Design review of an antibody Fv against a zinc-dependent peptidase

This site on a zinc-dependent peptidase mixes aromatic rings and leucines with charged and polar side chains, spread across helices and loops. A binder has to cover the nonpolar surface without burying nearby charges or hydrogen-bonding groups that have no partner. All structures and binding effects described here are computed predictions, not laboratory measurements.

Target sequence: MGGRTCIISLARLRQEFYGLPPDTSLFYERALKEAVHELGHLYGLLHCENPRCVMHFSNSLRDTDYKGSNFCRKCMHKLHSQE

Starting Fv: VH: QVQLVQSGAEVKKPGSSVKVSCKASGGTSRVNIIGWVRQAPGQGLEWVGSVQVNVGITNYARKFQGRVTITADKSSNIAYMELTSLRFEDTAVYYCARIDLYIDTRTRYPRLSEKDVWGQGTTVTVSS VL: QSALTQPPSASGSPGQSVTISCTGTYNDIGNNDNISWYQQHAGKVPKLMIFEVSKRPSGVPDRFSGSKSGNTASLTVSGLQAEDEADYYCSSYFILLASEVFGGGTKLTVL

Structure prediction before any mutation:
């Protein structure tokens, strides 16, 4: 486990890291998903098997681009039940 | 044709450090990852960590976090794995292996190459 | 303790088929297509036999095949030959992390 709060972790989210044309909008979308995912963990959520849920574990950039930036209904329910 | 040549065998005392080198020769891929895998006598393969050579980004198995440092010198095309505070259970053959990424032309996402290149292994013996 | 679970041994007679299992989590196997199988003869470096669950590198005989169902990947060796006697390891590779986990290995005995 490393602290992924620096540029090195975010570098793997950039198109140019892989030799593709830069895409700043895509980079920020990916970064948002990572941030919300980590917030979900801070609130006690585990990984979700719904591939559209932000709590889905990403093996690759394709997984990250496929999922949304929102918690699915099940994960939202878990968050609310802790109130 | 890519080949990986590792440094020679090492005999070390408990509490000391070892640094194993892995020199890549040949090959045309610019984006490559050197992974380090060890195998204790009679045991299975165990991932230690990796470095992406072009940019020096690393990842380590949790078991080795704090004791391992993996680096790469892209000008000489050599990767290094240093393991500190050696214990008897660190006795193993340490392999480097090259993992290449390419961009899938259909999906435009990175994928692993089918190529598989391993170094010959470096035996590290920790003994008093 | 290995992240991926394999039987410690498997055996078969020449000409038979043997299947070796590799079980992990959803994140390691179920949701990951970067599953590989390595063959290792005694004293040798590992050799890639299967990648991406079911694909064979050039030069690997088609009697080696791979598949996945749920959280279990499988390597099948058909038409078993004496030279297939070796240790076999599955692995799961994570591109975004540049990390890998291995199974504990299976010693395949012929005869």
């Amino acid at each position: 486990m490393g602290g992924r709060t620096c540029i090195i972790s975010l570098a793997r989210l950039r198109q140019e890291f892989y030799g593709l044309p830069p895409d700043t909008s895509l980079f920020y979308e990916r970064a948002l998903k990572e941030a919300v995912h980590e917030l979900g963990h801070l609130y006690g959520l585990l990984h979700c098997e719904n591939p559209r849920c932000v709590m889905h574990f990403s093996n690759s950039l394709r997984d990250t681009d496929y999922k949304g930036s929102n918690f699915c209904r099940k994960c939202m329910h878990k968050l609310h039940s802790q109130e | 044709q890519v080949q990986l040549v590792q440094s020679g065998a090492e005999v070390k005392k408990p509490g000391s450090s070892v640094k194993v080198s892995c020199k890549a020769s040949g090959g045309t891929s610019r984006v490559n990852i050197i992974g380090w895998v060890r195998q204790a006598p009679g045991q299975g393969l165990e991932w230690v960590g990796s470095v992406q050579v072009n940019v020096g980004i690393t990842n380590y198995a949790r078991k080795f976090q704090g004791r391992v440092t993996i680096t790469a010198d892209k000008s000489s095309n050599i990767a290094y794995m240093e393991l500190t505070s050696l214990r008897f259970e660190d006795t193993a053959v340490y392999y480097c292996a090259r993992i290449d990424l390419y961009i899938d032309t259909r999906t435009r996402y990175p994928r692993l190459s089918e190529k598989d290149v391993w170094g010959q292994g470096t035996t590290v013996t920790v003994s008093s | 303790q290995s992240a991926l679970t394999q039987p410690p041994s498997a055996s078969g007679s020449p000409g038979q088929s043997v299947t070796i299992s590799c079980t992990g989590t959803y994140n390691d196997i179920g949701n990951n297509d970067n599953i590989s199988w390595y063959q290792q003869h005694a004293g040798k470096v590992p050799k890639l036999m299967i990648f991406e669950v079911s694909k064979r590198p050039s030069g690997v005989p088609d009697r080696f095949s791979g598949s996945k169902s749920g959280n279990t990947a499988s390597l099948t060796v058909s038409g078993l030959q004496a030279e297939d006697e070796a240790d076999y390891y599955c692995s799961s590779y994570f591109i975004l992390l540049a990390s890998e986990v291995f199974g504990g290995g299976t010693k395949l005995t012929v005869l």

Numbering is sequential along each chain and follows no antibody scheme. Binder residues carry VH or VL, and all others belong to the target. At the start, VH lies against target F17, Y18 and L20 and the helix bearing L61, R62 and D65. VL meets H47 and E49 and follows the loop from H56 to S60.

Step 1 combines VH T107V with VL N32I, and the modelled interaction gets much weaker. In the baseline, VH T107 rests against target R62 and VL N32 just reaches N59. The variant cannot be placed reliably, so its contacts are unknown. Both changes put a nonpolar group beside a polar partner, which may be the cost. Neither is kept.

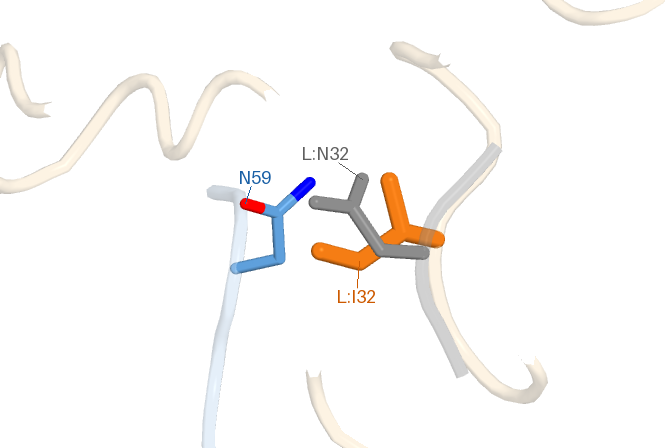
VL N32I beside target N59, with the old side chain gray, the new one orange and target residues blue. These views use one predicted model apiece and draw its polar contacts as dashes; the discussion ignores those that don't recur across predictions.

Step 2 pairs VH T107D with VL N27I and strengthens the modelled interaction. The aspartate keeps the threonine's contact with target R62 and adds a salt bridge. The isoleucine gives up a hydrogen bond to H47 but lies against both H47 and F57. Charge pairing and nonpolar cover for the rings are both plausible gains, though their shares cannot be separated. Both changes enter the baseline.

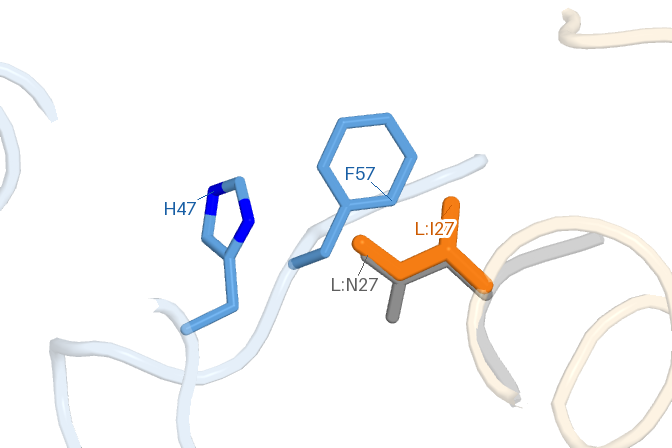
VL N27I with target H47 and F57.

With VH Y109D and VL Y93H in step 3, the modelled interaction becomes far weaker. VH Y109 spans target L61, R62 and D65 and hydrogen-bonds to D65, whereas VL Y93 only grazes N59. No dependable arrangement emerges for the variant. Aspartate removes the broad ring and could repel D65, although the histidine may also contribute. The baseline stands.

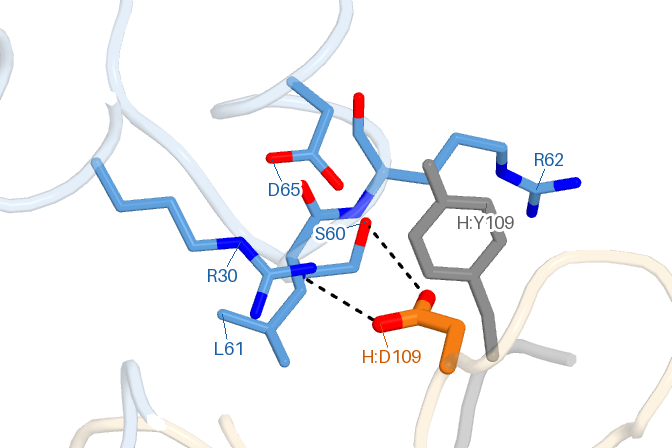
VH Y109D among target R30, S60, L61, R62 and D65.

Step 4 tries VH V55G and VL L97Y, leaving the modelled interaction about as strong as before. Glycine loses the valine's contact with target F17. VL L97 touches T5 and F57, while the larger tyrosine reaches C6, I7, I8 and F57. VH Q65 also gains a hydrogen bond to T5. Gains and losses may cancel, and neither change is adopted here.

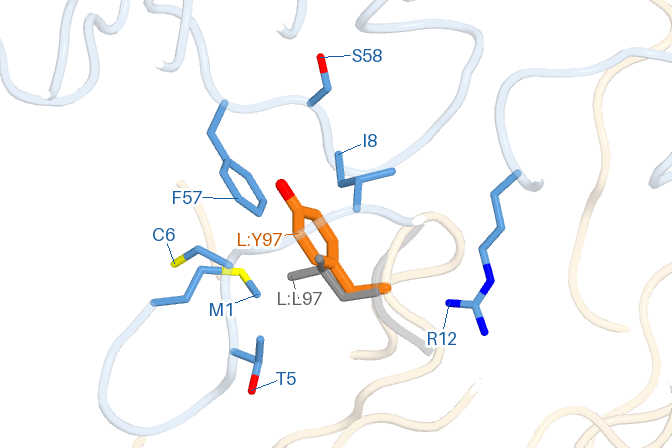
VL L97Y near target T5, C6, I8 and F57.

In step 5, VH Y109K and VL L96S weaken the modelled interaction greatly. VL L96 nestles against target S58 through L61, and its backbone hydrogen-bonds to R12 and the backbone of N59. The variant's placement is uncertain. Serine probably leaves much of the leucine's space empty, and lysine, though it could pair with D65, lacks the tyrosine's flat face and brings positive charge near R62. Both are dropped.

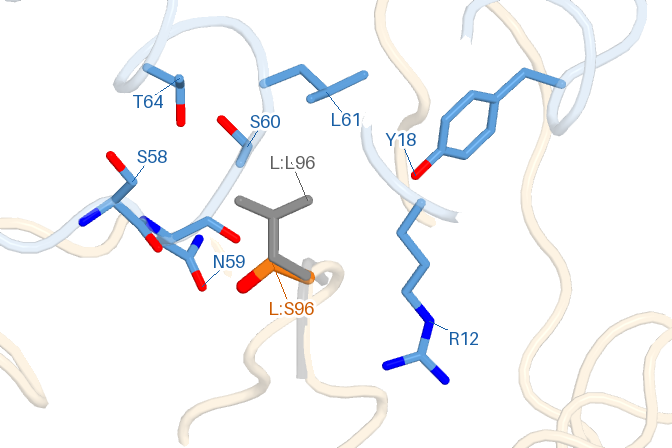
VL L96S laid onto the earlier design's pose, with target R12, Y18, S58 to L61 and T64.

Step 6 brings VH V55L and VL L96P, and the result is a much weaker modelled interaction. The old residues contact target F17 and the S58 to L61 stretch, respectively, and the new contacts cannot be established. Proline restricts the loop and has no backbone NH, so it could disturb the pairing with N59. The baseline is unchanged.

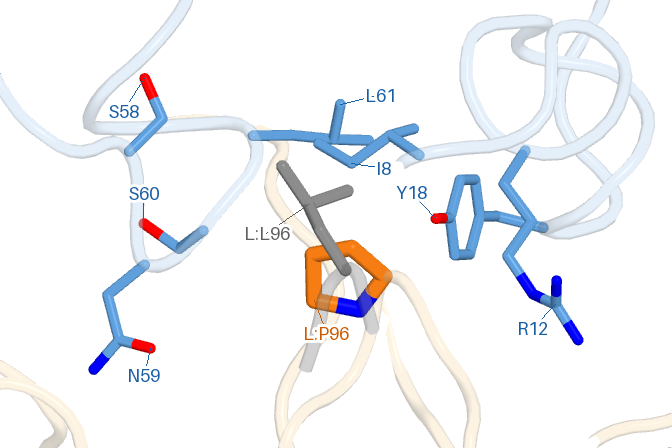
VL L96P with target I8, R12, Y18 and S58 to L61.

Step 7 introduces VH N59H and VL F94L, which make the modelled interaction far weaker. VH N59 lies against target T5, and VL F94 against F57. Losing a contact between aromatic rings is one possible cause and a poorly fitting histidine is another, but there is no trustworthy complex to inspect. Neither change is retained.

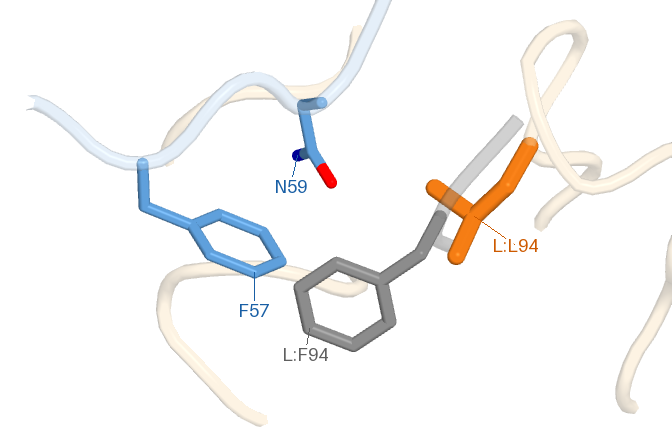
VL F94L beside target F57 and N59.

After VH P110R and VL N31D in step 8, the modelled interaction is weaker. The proline touches target Y18 and L61, but arginine keeps only Y18 and probably loosens the loop. VL D31 preserves the hydrogen bond to H56, while VL Y26 loses its own. New bonds from VL N34 and the VL Y93 backbone to N59 apparently do not compensate, so the baseline stays.

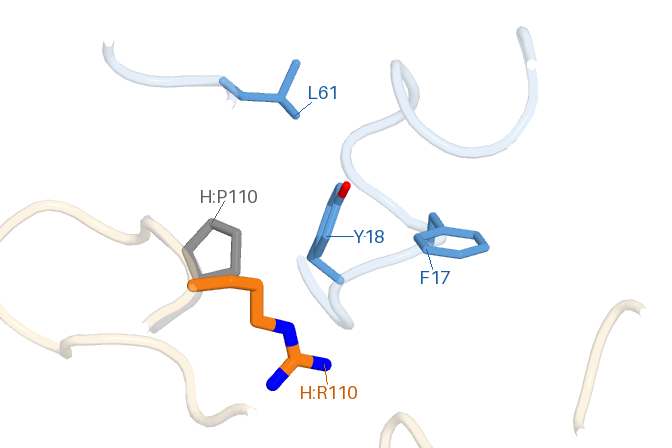
VH P110R with target F17, Y18 and L61.

Step 9 makes VL Y26W and VL L96Y, sharply weakening the modelled interaction. VL Y26 contacts target E49 and hydrogen-bonds to H56, and VL L96 sits against S58 through L61. The variant finds no clear position. Tryptophan lacks the tyrosine's hydroxyl, and a ring may be too bulky for the leucine's place. Both changes are set aside.

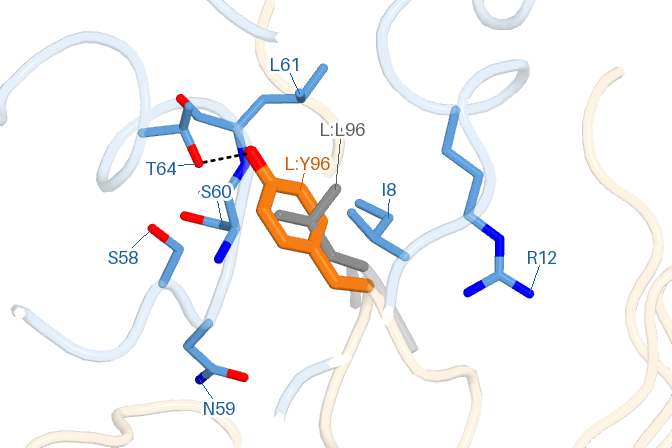
VL L96Y among target I8, R12, S58 to L61 and T64.

Step 10 combines VH I33L with VL L97Y, and the modelled interaction gets stronger. VH position 33 has no consistent target contact before or after. The tyrosine keeps F57 and trades T5 for I8. VL F94 gains contact with N59, while backbone hydrogen bonds from VL I95 to N59 and VL L96 to R12 disappear. The tyrosine may help here and be offset by the glycine in step 4, or the leucine may act indirectly; the contacts do not settle this. Both changes join the baseline.

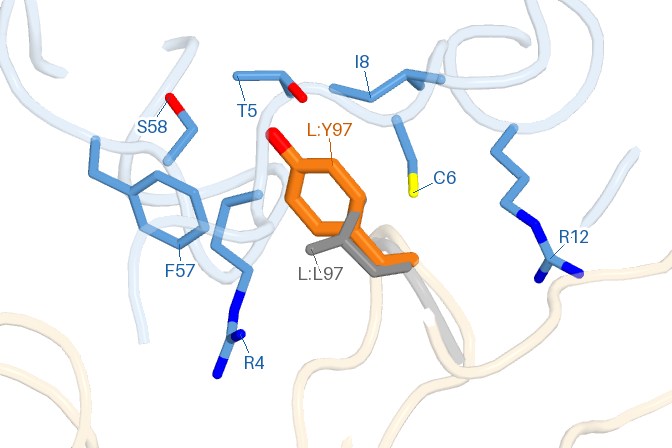
VL L97Y near target T5, I8, R12 and F57.

In step 11, VH Y109N and VH R111S give a much weaker modelled interaction. Asparagine still touches target L61 and R62 and bonds to the R62 backbone, but loses both the contact and the hydrogen bond with D65. Serine removes a positive charge near R62, which ought to be favorable, so the missing tyrosine is the likelier cause. Neither is carried forward.

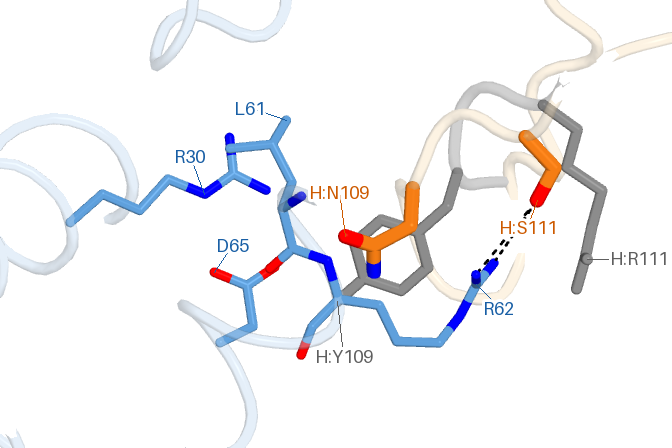
VH Y109N and VH R111S with target R30, L61, R62 and D65.

Step 12 tries VH V55L with VH Y109H, and the modelled interaction weakens. Leucine makes fuller contact with target F17 than valine does. Histidine keeps L61, R62 and the hydrogen bond to D65, but no longer lies against D65. Elsewhere VL gains hydrogen bonds to N59, while VH I57 loses S9 and VL F94 loses N59. The bond to D65 may be insufficient without the larger ring. The baseline holds.

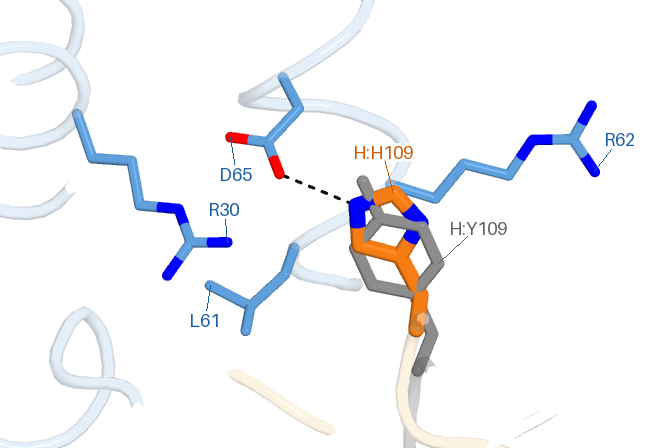
VH Y109H with target R30, L61, R62 and D65.

VL Y26K and VL F94W, in step 13, leave the modelled interaction weaker. Lysine forms a salt bridge with target E49 but forfeits the tyrosine's contact and hydrogen bond with H56. Tryptophan keeps F57 and N59 and loses R4. If the salt bridge is exposed to water, it may be worth too little to cover those losses. Both are discarded.

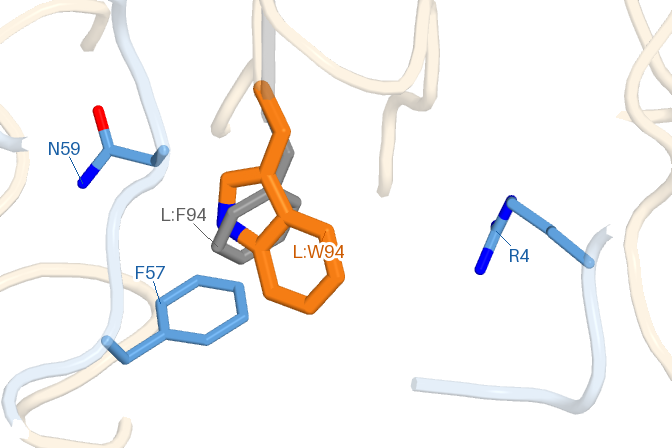
VL F94W beside target R4, F57 and N59.

Step 14 pairs VL Y93P with VL V101T and produces a weaker modelled interaction. The proline's backbone bonds to target N59, which the tyrosine only brushes, and threonine loses the valine's marginal contact with R4. Target R4 also loses VL F94 and a salt bridge with VL D28. This may outweigh gains at F17, I8 and R12, but the shifts are too scattered for a firm explanation. Neither change is kept.

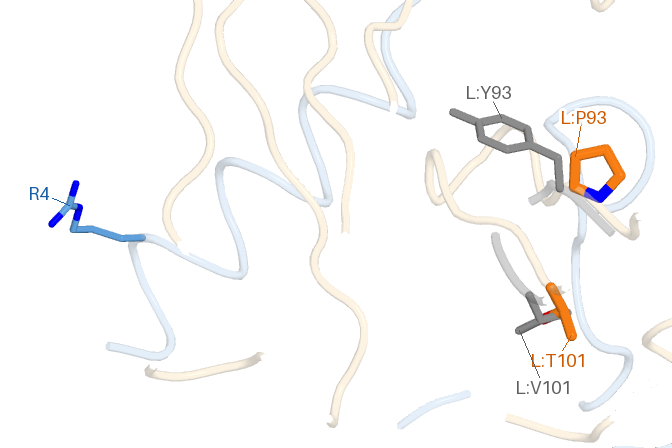
VL Y93P and VL V101T with target R4.

With VH I57W and VL N32T in step 15, the modelled interaction gets much stronger. Where isoleucine touches only target S9, tryptophan covers S9, R12 and F17 and hydrogen-bonds to the S9 backbone. Threonine keeps the asparagine's bond to N59. VH Q52 and VL N31 gain bonds to the backbones of F17 and F57, respectively, and VH V55 closes in on F17. VL D28 and VL F94 lose R4 here too, which suggests those contacts are dispensable. The indole, with its broad face and NH donor, is the more obvious explanation, though it is not tested alone. Both changes enter the baseline.

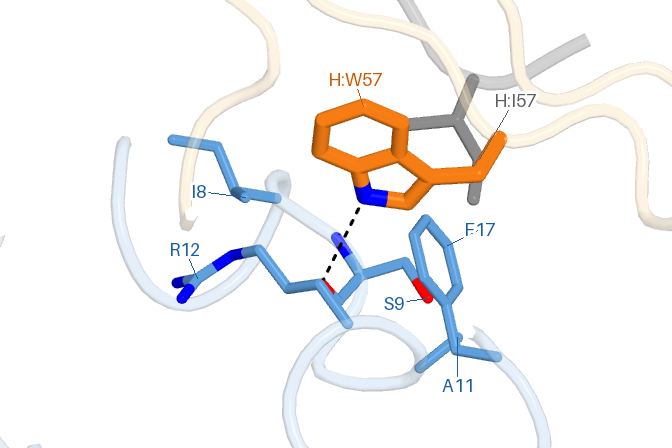
VH I57W with target I8, S9, A11, R12 and F17.

Step 16 introduces VL F94D and VL L96W, and the modelled interaction becomes far weaker. VL F94 rests on target F57, while VL L96 touches S58, S60 and L61 and pairs with the N59 backbone. The variant's binding geometry is unresolved. A charge beside F57 and an oversized ring in the leucine's place could each be responsible. The baseline is retained.

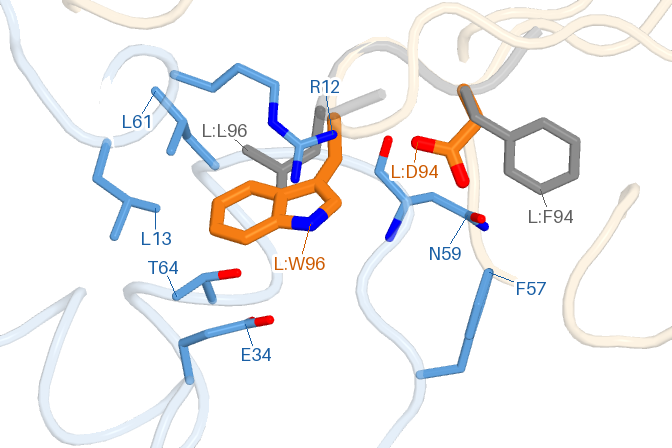
VL L96W and VL F94D among target R12, L13, E34, F57, N59, L61 and T64.

The best design comes from step 15, with a modelled interaction much stronger than that of the starting Fv and a confidently predicted interface. It carries VH I33L, VH I57W, VH T107D, VL N27I, VL N32T and VL L97Y.

Final Fv: VH: QVQLVQSGAEVKKPGSSVKVSCKASGGTSRVNLIGWVRQAPGQGLEWVGSVQVNVGWTNYARKFQGRVTITADKSSNIAYMELTSLRFEDTAVYYCARIDLYIDTRDRYPRLSEKDVWGQGTTVTVSS VL: QSALTQPPSASGSPGQSVTISCTGTYIDIGNTDNISWYQQHAGKVPKLMIFEVSKRPSGVPDRFSGSKSGNTASLTVSGLQAEDEADYYCSSYFILYASEVFGGGTKLTVL

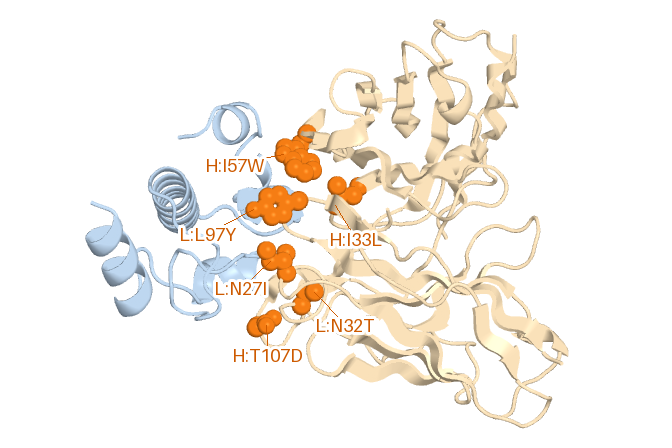
The whole final complex, with the target pale blue, the binder pale orange and side chains that differ from the start as orange spheres.

Because every step changes two residues, preferences at single positions remain inferences. On VH, the predictions favor tyrosine at 109 across target L61, R62 and D65, an acid at 107 facing R62, and proline at 110 against Y18 and L61. They also favor tryptophan at VH 57 over S9, R12 and F17. On VL, they favor surrounding target F57 with isoleucine at 27, phenylalanine at 94 and tyrosine at 97. Leucine suits VL 96, where the loop pairs with the N59 backbone, and tyrosine suits VL 26 beside E49. Small, neutral polar residues at VL 31 and VL 32 supply hydrogen bonds to H56 and N59. The predictions argue against replacing VH Y109, VL F94 or VL L96, since every variant that does so has a weaker modelled interaction, and against giving up an aromatic contact merely to gain a charge pair.